The starting design was a nanobody (VHH) against the phage P4-associated integrase from Enterobacterales, or possibly just one domain of it.

Target sequence: MPLNDMQIRRAKPEAKAYTLGDGQGLSLLIEPNGSKSWRFRYRFAGKPKMISLGVYPTITVADARSRRDDARKLVAEGKNPSEVRKEQKLAL

Starting nanobody: QLQLVESGGGLVQAGGSMRLSCAASRNIRNYLVGWHRQAPGKQRELVAKIDGTETDYADSVKGRFTISRDNTKNTVYLQMNSLKVEDTAVYYCAAANKFLGVRYWGQGTQVTVSS

Co-folded model of the target and the binder:
Amino acid sequence: MPLNDMQIRRAKPEAKAYTLGDGQGLSLLIEPNGSKSWRFRYRFAGKPKMISLGVYPTITVADARSRRDDARKLVAEGKNPSEVRKEQKLAL
Amino acid sequence: QLQLVESGGGLVQAGGSMRLSCAASRNIRNYLVGWHRQAPGKQRELVAKIDGTETDYADSVKGRFTISRDNTKNTVYLQMNSLKVEDTAVYYCAAANKFLGVRYWGQGTQVTVSS
């Protein structure tokens, strides 16, 4: 079941980091210090991979879903989102 | 996937006005969005773009065309005034995810300006 804003706002830090799933590889990581960050998990060349899609609340759940969908498009095209993002940073 | 659907094109007399719409299938508030056009026998050219509140225009349309967005409707508009025959082209909406560099195109809408 996709996350709603109430669940995200109410998520409290715990002794160990944990995640709340939104579906299609997107989850919210809640760290012990209270940080809430968006993670996208995918498979590439047969291996599990993961990238960060930004930090809540600056990046809302709607923003994260858009980034997840774009990353999924890259994977479908045979491109590794983590490498594409790395090249983007270097070009700026 | 993100789908972009252009509408509002058609036939208009020179000196007239027309508004194009680009409806997105999901949230594009943080995307760079623009309009390109391609006249017969010419290369596709950028006409206008919007990034947040920042806009930029090709010299050939400055003062005549205005790009705007309504994020509550996931829609970007191109208001075209004082149209000239040379504005005749297929107009394409494009949106780019600046975070990952992914770009999407619409199918285009024909604008024909008659004298």
């Amino acid at each position: 079941m996709p996350l709603n804003d109430m669940q995200i706002r109410r998520a409290k830090p715990e002794a160990k980091a944990y995640t709340l799933g939104d579906g299609q590889g997107l989850s919210l990581l809640i760290e012990p210090n209270g940080s809430k960050s968006w993670r996208f998990r995918y498979r590439f060349a047969g291996k599990p991979k993961m990238i960060s899609l930004g930090v809540y609340p600056t990046i809302t759940v709607a923003d994260a879903r858009s980034r997840r969908d774009d990353a999924r498009k890259l994977v479908a095209e045979g491109k590794n989102p983590s490498e594409v993002r790395k090249e983007q940073k270097l070009a700026l | 996937q993100l789908q972009l659907v252009e509408s509002g094109g058609g036939l208009v007399q020179a000196g007239g006005s027309m508004r194009l719409s680009c409806a997105a299938s999901r949230n594009i508030r943080n995307y760079l969005v623009g309009w390109h056009r391609q006249a017969p026998g010419k290369q596709r050219e950028l006409v206008a773009k919007i990034d947040g509140t920042e806009t930029d225009y090709a010299d050939s349309v400055k003062g005549r065309f205005t790009i705007s967005r309504d994020n509550t409707k996931n829609t970007v508009y191109l208001q075209m005034n004082s149209l000239k025959v040379e504005d005749t082209a297929v107009y394409y909406c494009a949106a780019a995810n600046k975070f990952l560099g992914v770009r999407y195109w619409g199918q285009g809408t024909q604008v024909t300006v008659s004298s």

All structures and binding effects here were computed, not measured. Numbering runs sequentially along each chain, without an antibody scheme.

The nanobody sat along an acidic target helix. In CDR1, R26, N27, N30 and Y31 made polar contacts across target D63, S66, D69 and D70. In CDR3, N97 and Y104 hydrogen-bonded to D70, while F99, L100 and V102 covered a patch that included target L53, R67, A71, L74 and R85.

## Mutant 1: Y104R

Binder Y104 hydrogen-bonded to target D70 and lay against both D70 and K73. Per the model, Y104R probably lowered affinity relative to the start, and it was dropped. The mutant could not be placed reliably. Arginine might pair with D70, but it removes the ring and brings positive charge close to K73.

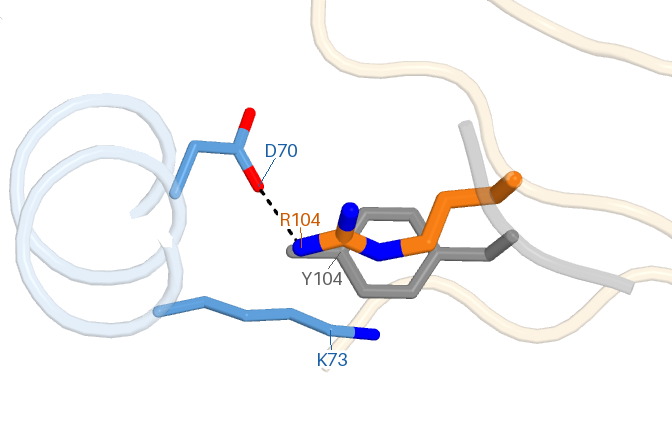
Y104R near target D70 and K73, with the old side chain gray, the new one orange and target residues blue. Dashes in these pictures mark polar contacts in a single prediction; the discussion ignores those that don't recur across predictions.

## Mutant 2: L100F

Binder L100 rested against target D70, A71, L74 and R85. The predicted outcome of L100F was no real change in binding, so leucine stayed. Phenylalanine additionally reached target I51, L53, R67 and P81 but left D70, and binder N27 lost its backbone hydrogen bond to S66. The gains and losses may have cancelled.

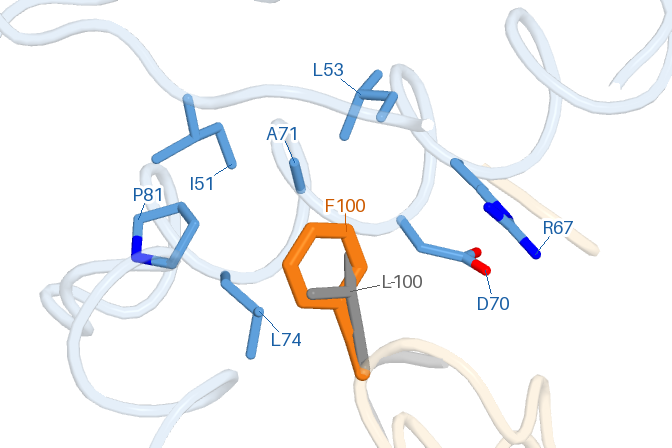
L100F among target I51, L53, R67, D70, A71, L74 and P81.

## Mutant 3: F99W/L100V

This pair enlarged binder F99, which touched target L53, R67 and R85, and shortened neighbouring L100. According to the prediction, it bound worse than the start and was set aside. No dependable pose emerged. Crowding by tryptophan and lost reach with valine are both plausible, but their effects cannot be separated.

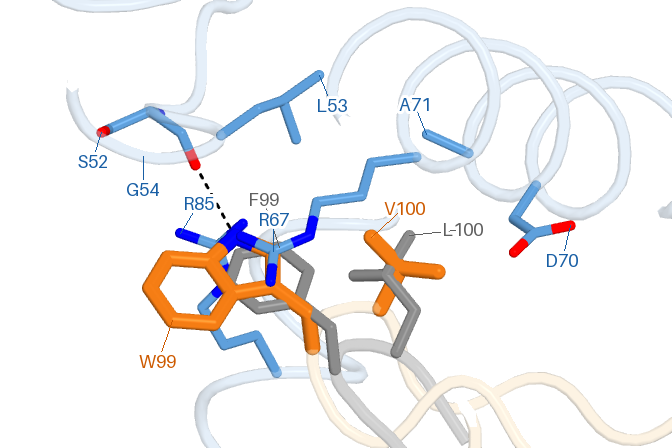
F99W/L100V near target L53, R67, D70, A71 and R85.

## Mutant 4: F99L

Here leucine replaced the binder ring lying against target L53, R67 and R85. The model rated F99L likely tighter than the start, making it the best design so far. Leucine kept the same partners, while binder R29 gained a hydrogen bond to the target T58 backbone and binder L32 met target L90. A smaller hydrophobe may have let the loops settle better.

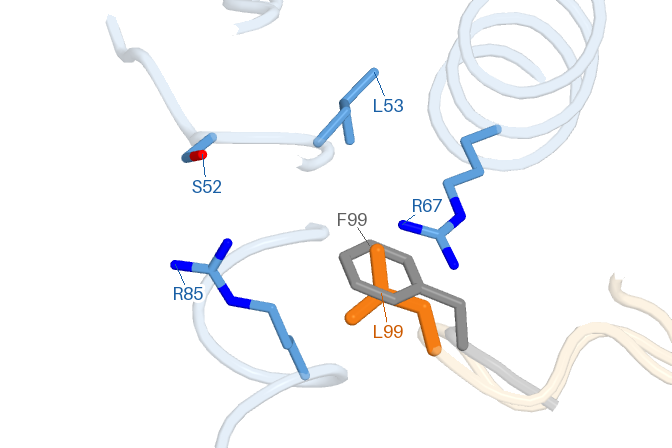
F99L beside target S52, L53, R67 and R85.

## Mutant 5: N27Q/Y104K

In the F99L design, binder N27 hydrogen-bonded to target D63, S66 and the A62 backbone, while Y104 still met D70 and K73. The model indicated that N27Q/Y104K probably lowered affinity sharply, and neither substitution was kept. The pose was uncertain. Glutamine may overshoot the partners that asparagine reaches, and lysine may share arginine's apparent problem at 104.

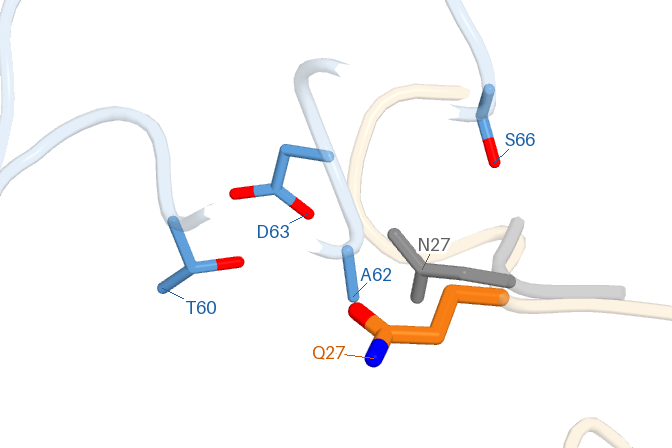
N27Q, laid onto the earlier design's pose, near target T60, A62, D63 and S66.

## Mutant 6: L32M

Binder L32, in CDR1, touched L90 and L92 at the target's C-terminal tail. The computed outcome of L32M was essentially unchanged binding, so leucine remained. Methionine touched only L92, and binder V102 lost contact with target K73, suggesting some tolerance in the packing here.

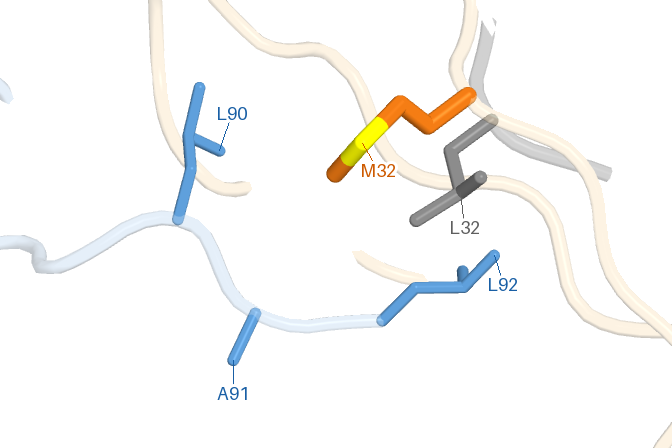
L32M beside target L90, A91 and L92.

## Mutant 7: Y31R/K49W

Binder Y31 lay on target S66 and hydrogen-bonded to D70, whereas K49, in CDR2, only grazed L92. Y31R/K49W was predicted to bind far worse than the F99L design and was discarded. It gave no trustworthy pose. Losing the tyrosine's contacts is a plausible cause, but the bulky tryptophan could also have contributed.

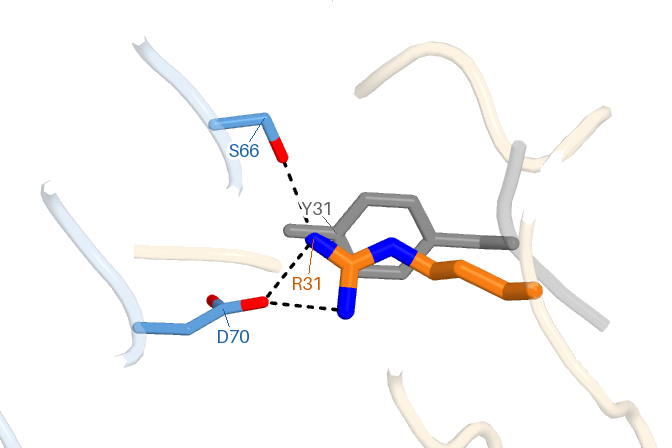
Y31R near target S66 and D70.

## Mutant 8: A94N/G101S

Both CDR3 residues were marginal contacts, with A94 brushing target L92 and G101 brushing Q88. In the model, A94N/G101S was likely on par with the best design so far, and it was not carried forward. S101 lay against Q88 and hydrogen-bonded to it, but N94 found no consistent partner. Binder L32 also lost target L90 and L92, perhaps offsetting the new bond.

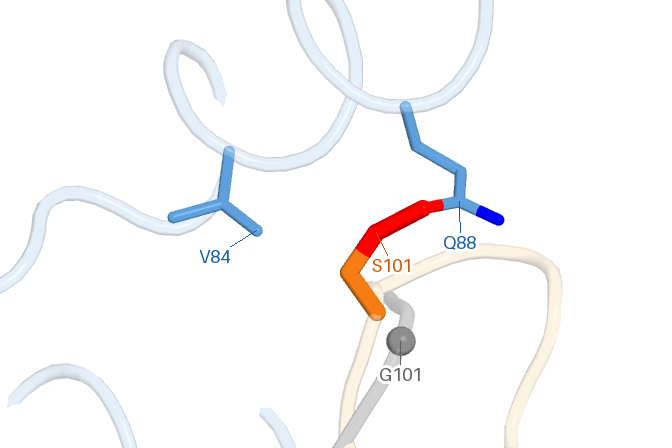
G101S near target V84 and Q88.

## Mutant 9: N97D

Binder N97 sat against target D70 and hydrogen-bonded to it. Per the model, N97D probably caused a large drop in affinity, so asparagine stayed. No reliable pose was available, but the chemistry suggests a reason: aspartate keeps nearly the same shape while replacing a hydrogen-bond donor with a negative charge beside another carboxylate.

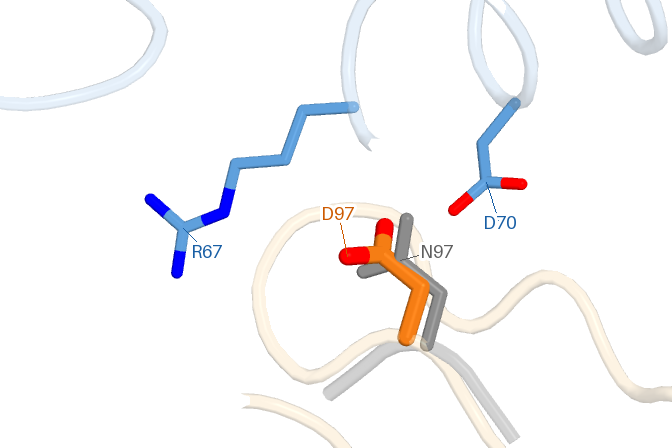
N97D near target R67 and D70.

## Mutant 10: R26I

Binder R26 formed salt bridges with target D69 and D70 and a hydrogen bond with S66. The predicted outcome of R26I was a large loss of binding, and it was rejected. The mutant's placement was unresolved, but isoleucine's side chain can make none of those polar interactions, which probably explains the loss.

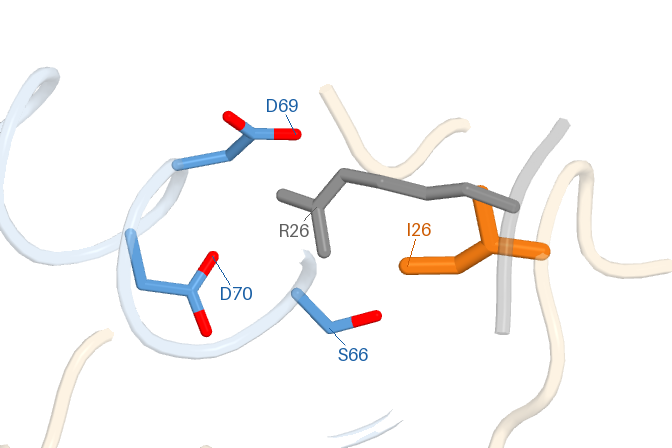
R26I near target S66, D69 and D70.

## Mutant 11: N30S

Binder N30, in CDR1, hydrogen-bonded to target D63. According to the prediction, N30S bound far better than the F99L design, making N30S/F99L the best design so far. Serine touched D63 without that bond, binder Y31 gained a hydrogen bond to the target S66 backbone, and V102 lost contact with target K73. The shorter side chain may have let CDR1 sit more snugly on the helix.

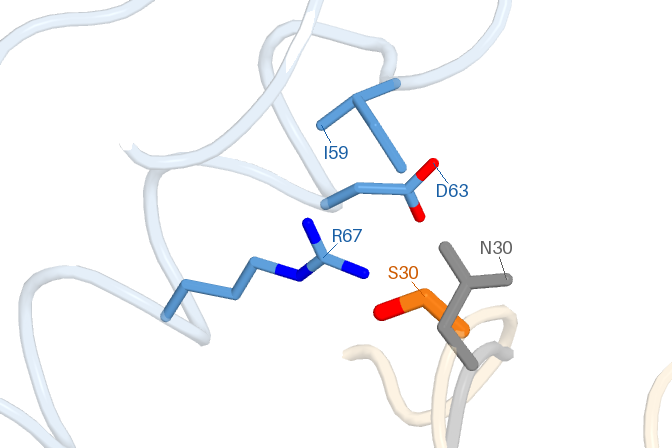
N30S beside target I59, D63 and R67.

## Mutant 12: S30R/G101A

Binder S30 now rested on target D63, and G101 still skimmed Q88. The model rated S30R/G101A likely looser than N30S/F99L, so it was dropped. R30 gained a salt bridge to D63 and a hydrogen bond to the T58 backbone, A101 grazed V84 and L90, and binder R103 met L90.

However, binder Y31 lost its bond to the S66 backbone and its packing against D70, and framework H36 lost a hydrogen bond to the target L92 backbone. Arginine may have displaced CDR1, though alanine's share is unknown. A new salt bridge does not guarantee a net gain.

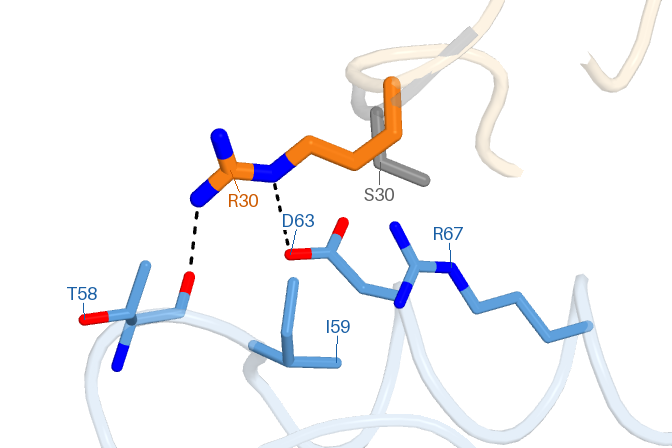
S30R near target T58, I59, D63 and R67.

## Mutant 13: A96V

Binder A96, in CDR3, touched target L90. Per the model, A96V probably did not alter affinity, and alanine was retained. Valine touched L92 instead, and binder H36 lost its bond to the L92 backbone. This looked like an even trade along the tail.

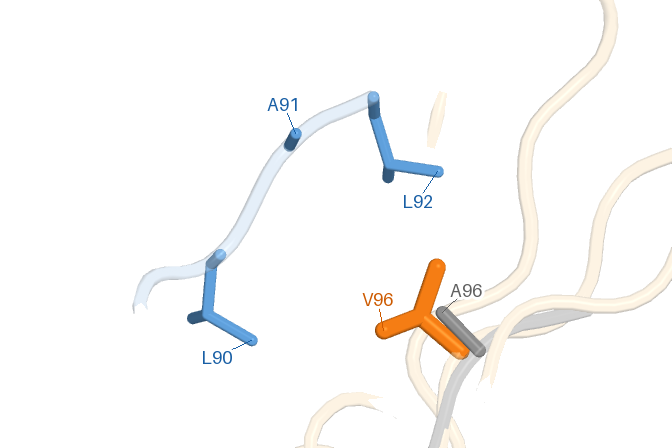
A96V beside target L90, A91 and L92.

## Mutant 14: R103P

Binder R103, in CDR3, hydrogen-bonded to the backbone of target A91. The computed outcome of R103P was a large loss of binding, so arginine stayed. Proline merely rested against A91, and binder Y31 and H36 lost their bonds to the target backbone. Either the missing arginine or proline's constraint on the loop could have been responsible.

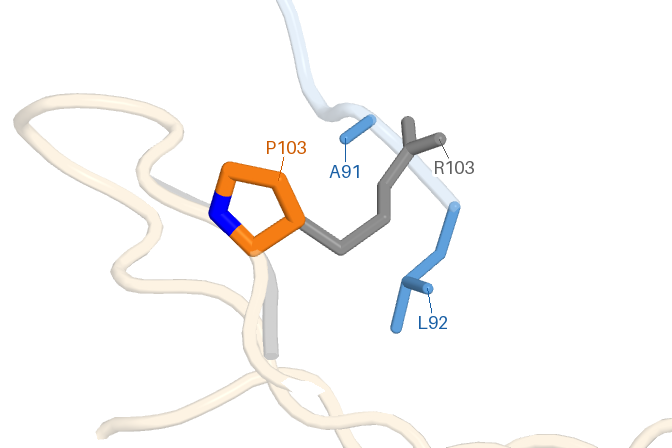
R103P beside target A91 and L92.

## Mutant 15: R103A

Alanine replaced the same A91-bonding arginine without proline's backbone restriction. R103A was predicted to bind far worse than N30S/F99L and was also dropped. It made no lasting target contact, and the same Y31 and H36 bonds disappeared. Together, these mutants suggest that the arginine itself mattered, perhaps by steadying the whole pose.

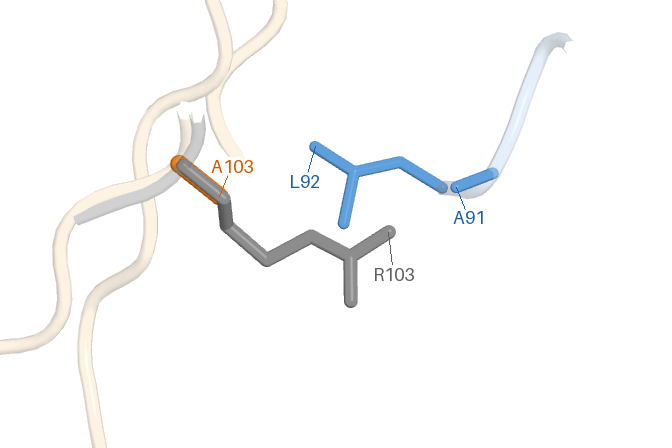
R103A beside target A91 and L92.

## Mutant 16: R29S

Binder R29, in CDR1, formed a salt bridge with target D63 and hydrogen-bonded to the T58 backbone. In the model, R29S was likely much looser than the best design so far, and it was not kept. Serine hydrogen-bonded to D63 but no longer reached T58, and binder H36 lost its bond to L92. Arginine's charge and length probably both helped.

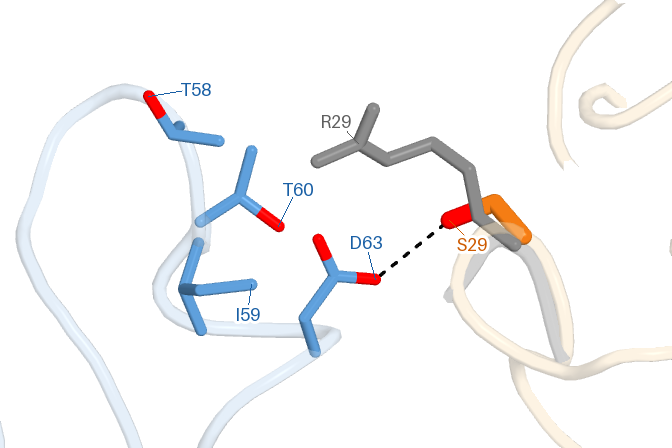
R29S near target T58, I59, T60 and D63.

## Mutant 17: G101K/V102I

Binder G101 scarcely reached target Q88, while V102 lay against D70 and L74. Per the model, G101K/V102I probably boosted affinity over N30S/F99L, and both substitutions were kept. K101 lay along target V84, K89 and L90 and hydrogen-bonded to the R85 backbone, while I102 retained valine's partners. Lysine's reach, isoleucine's extra bulk or both could explain the gain.

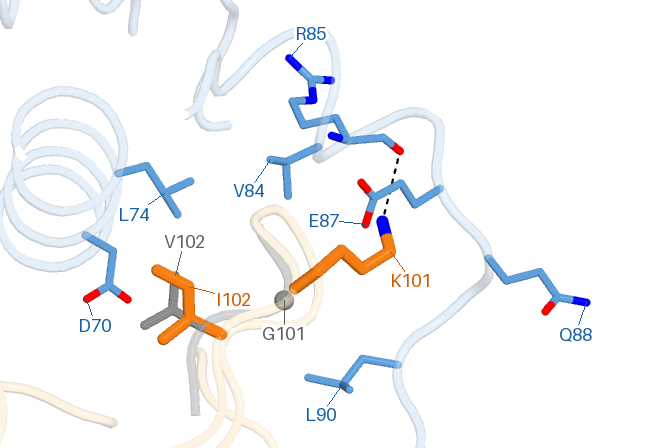
G101K/V102I among target D70, L74, V84, R85, Q88 and L90.

## The best design and what the predictions favor

The overall best was N30S/F99L/G101K/V102I, predicted to bind far better than the start, with a confidently modelled interface.

Final sequence: QLQLVESGGGLVQAGGSMRLSCAASRNIRSYLVGWHRQAPGKQRELVAKIDGTETDYADSVKGRFTISRDNTKNTVYLQMNSLKVEDTAVYYCAAANKLLKIRYWGQGTQVTVSS

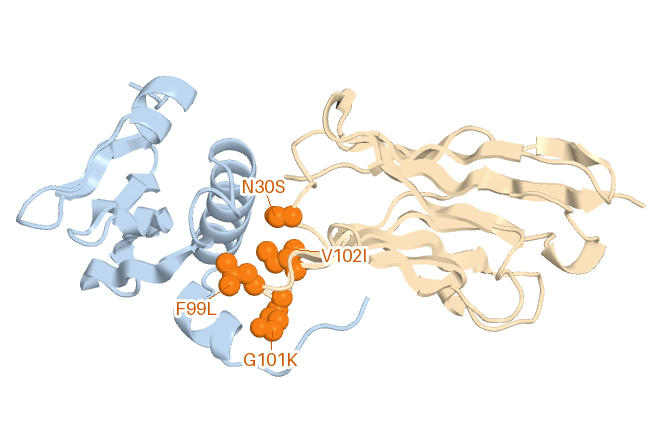
The final complex, with the target pale blue, the binder pale orange and side chains that differ from the start as orange spheres.

Against the target's acidic helix, the predictions favor well-placed positive charges and hydrogen-bond donors. Binder R26, Y31, N97 and Y104 surrounded target D70, while N27 and R29 engaged D63. Fit seemed to matter as well as charge, since small serine was the best residue tried at binder position 30.

Over target L53, A71 and L74, they favor medium-sized aliphatic side chains: leucine at binder 99 and 100, with valine or isoleucine at 102. Phenylalanine fared worse than leucine at 99 and offered no advantage at 100. Toward the target's tail, they favor R103 and, in combination with I102, K101, both long residues that bonded to the target backbone. The substitutions tried at 32, 94 and 96 brought no predicted benefit.

The predictions argue against placing an acid at binder 97, removing the arginines at 26, 29 or 103, or trading Y104 for a basic residue. Arginine at 30 or 31, glutamine at 27, tryptophan at 49 or 99 and valine at 100 also deserve caution, although each was tested only as part of a pair.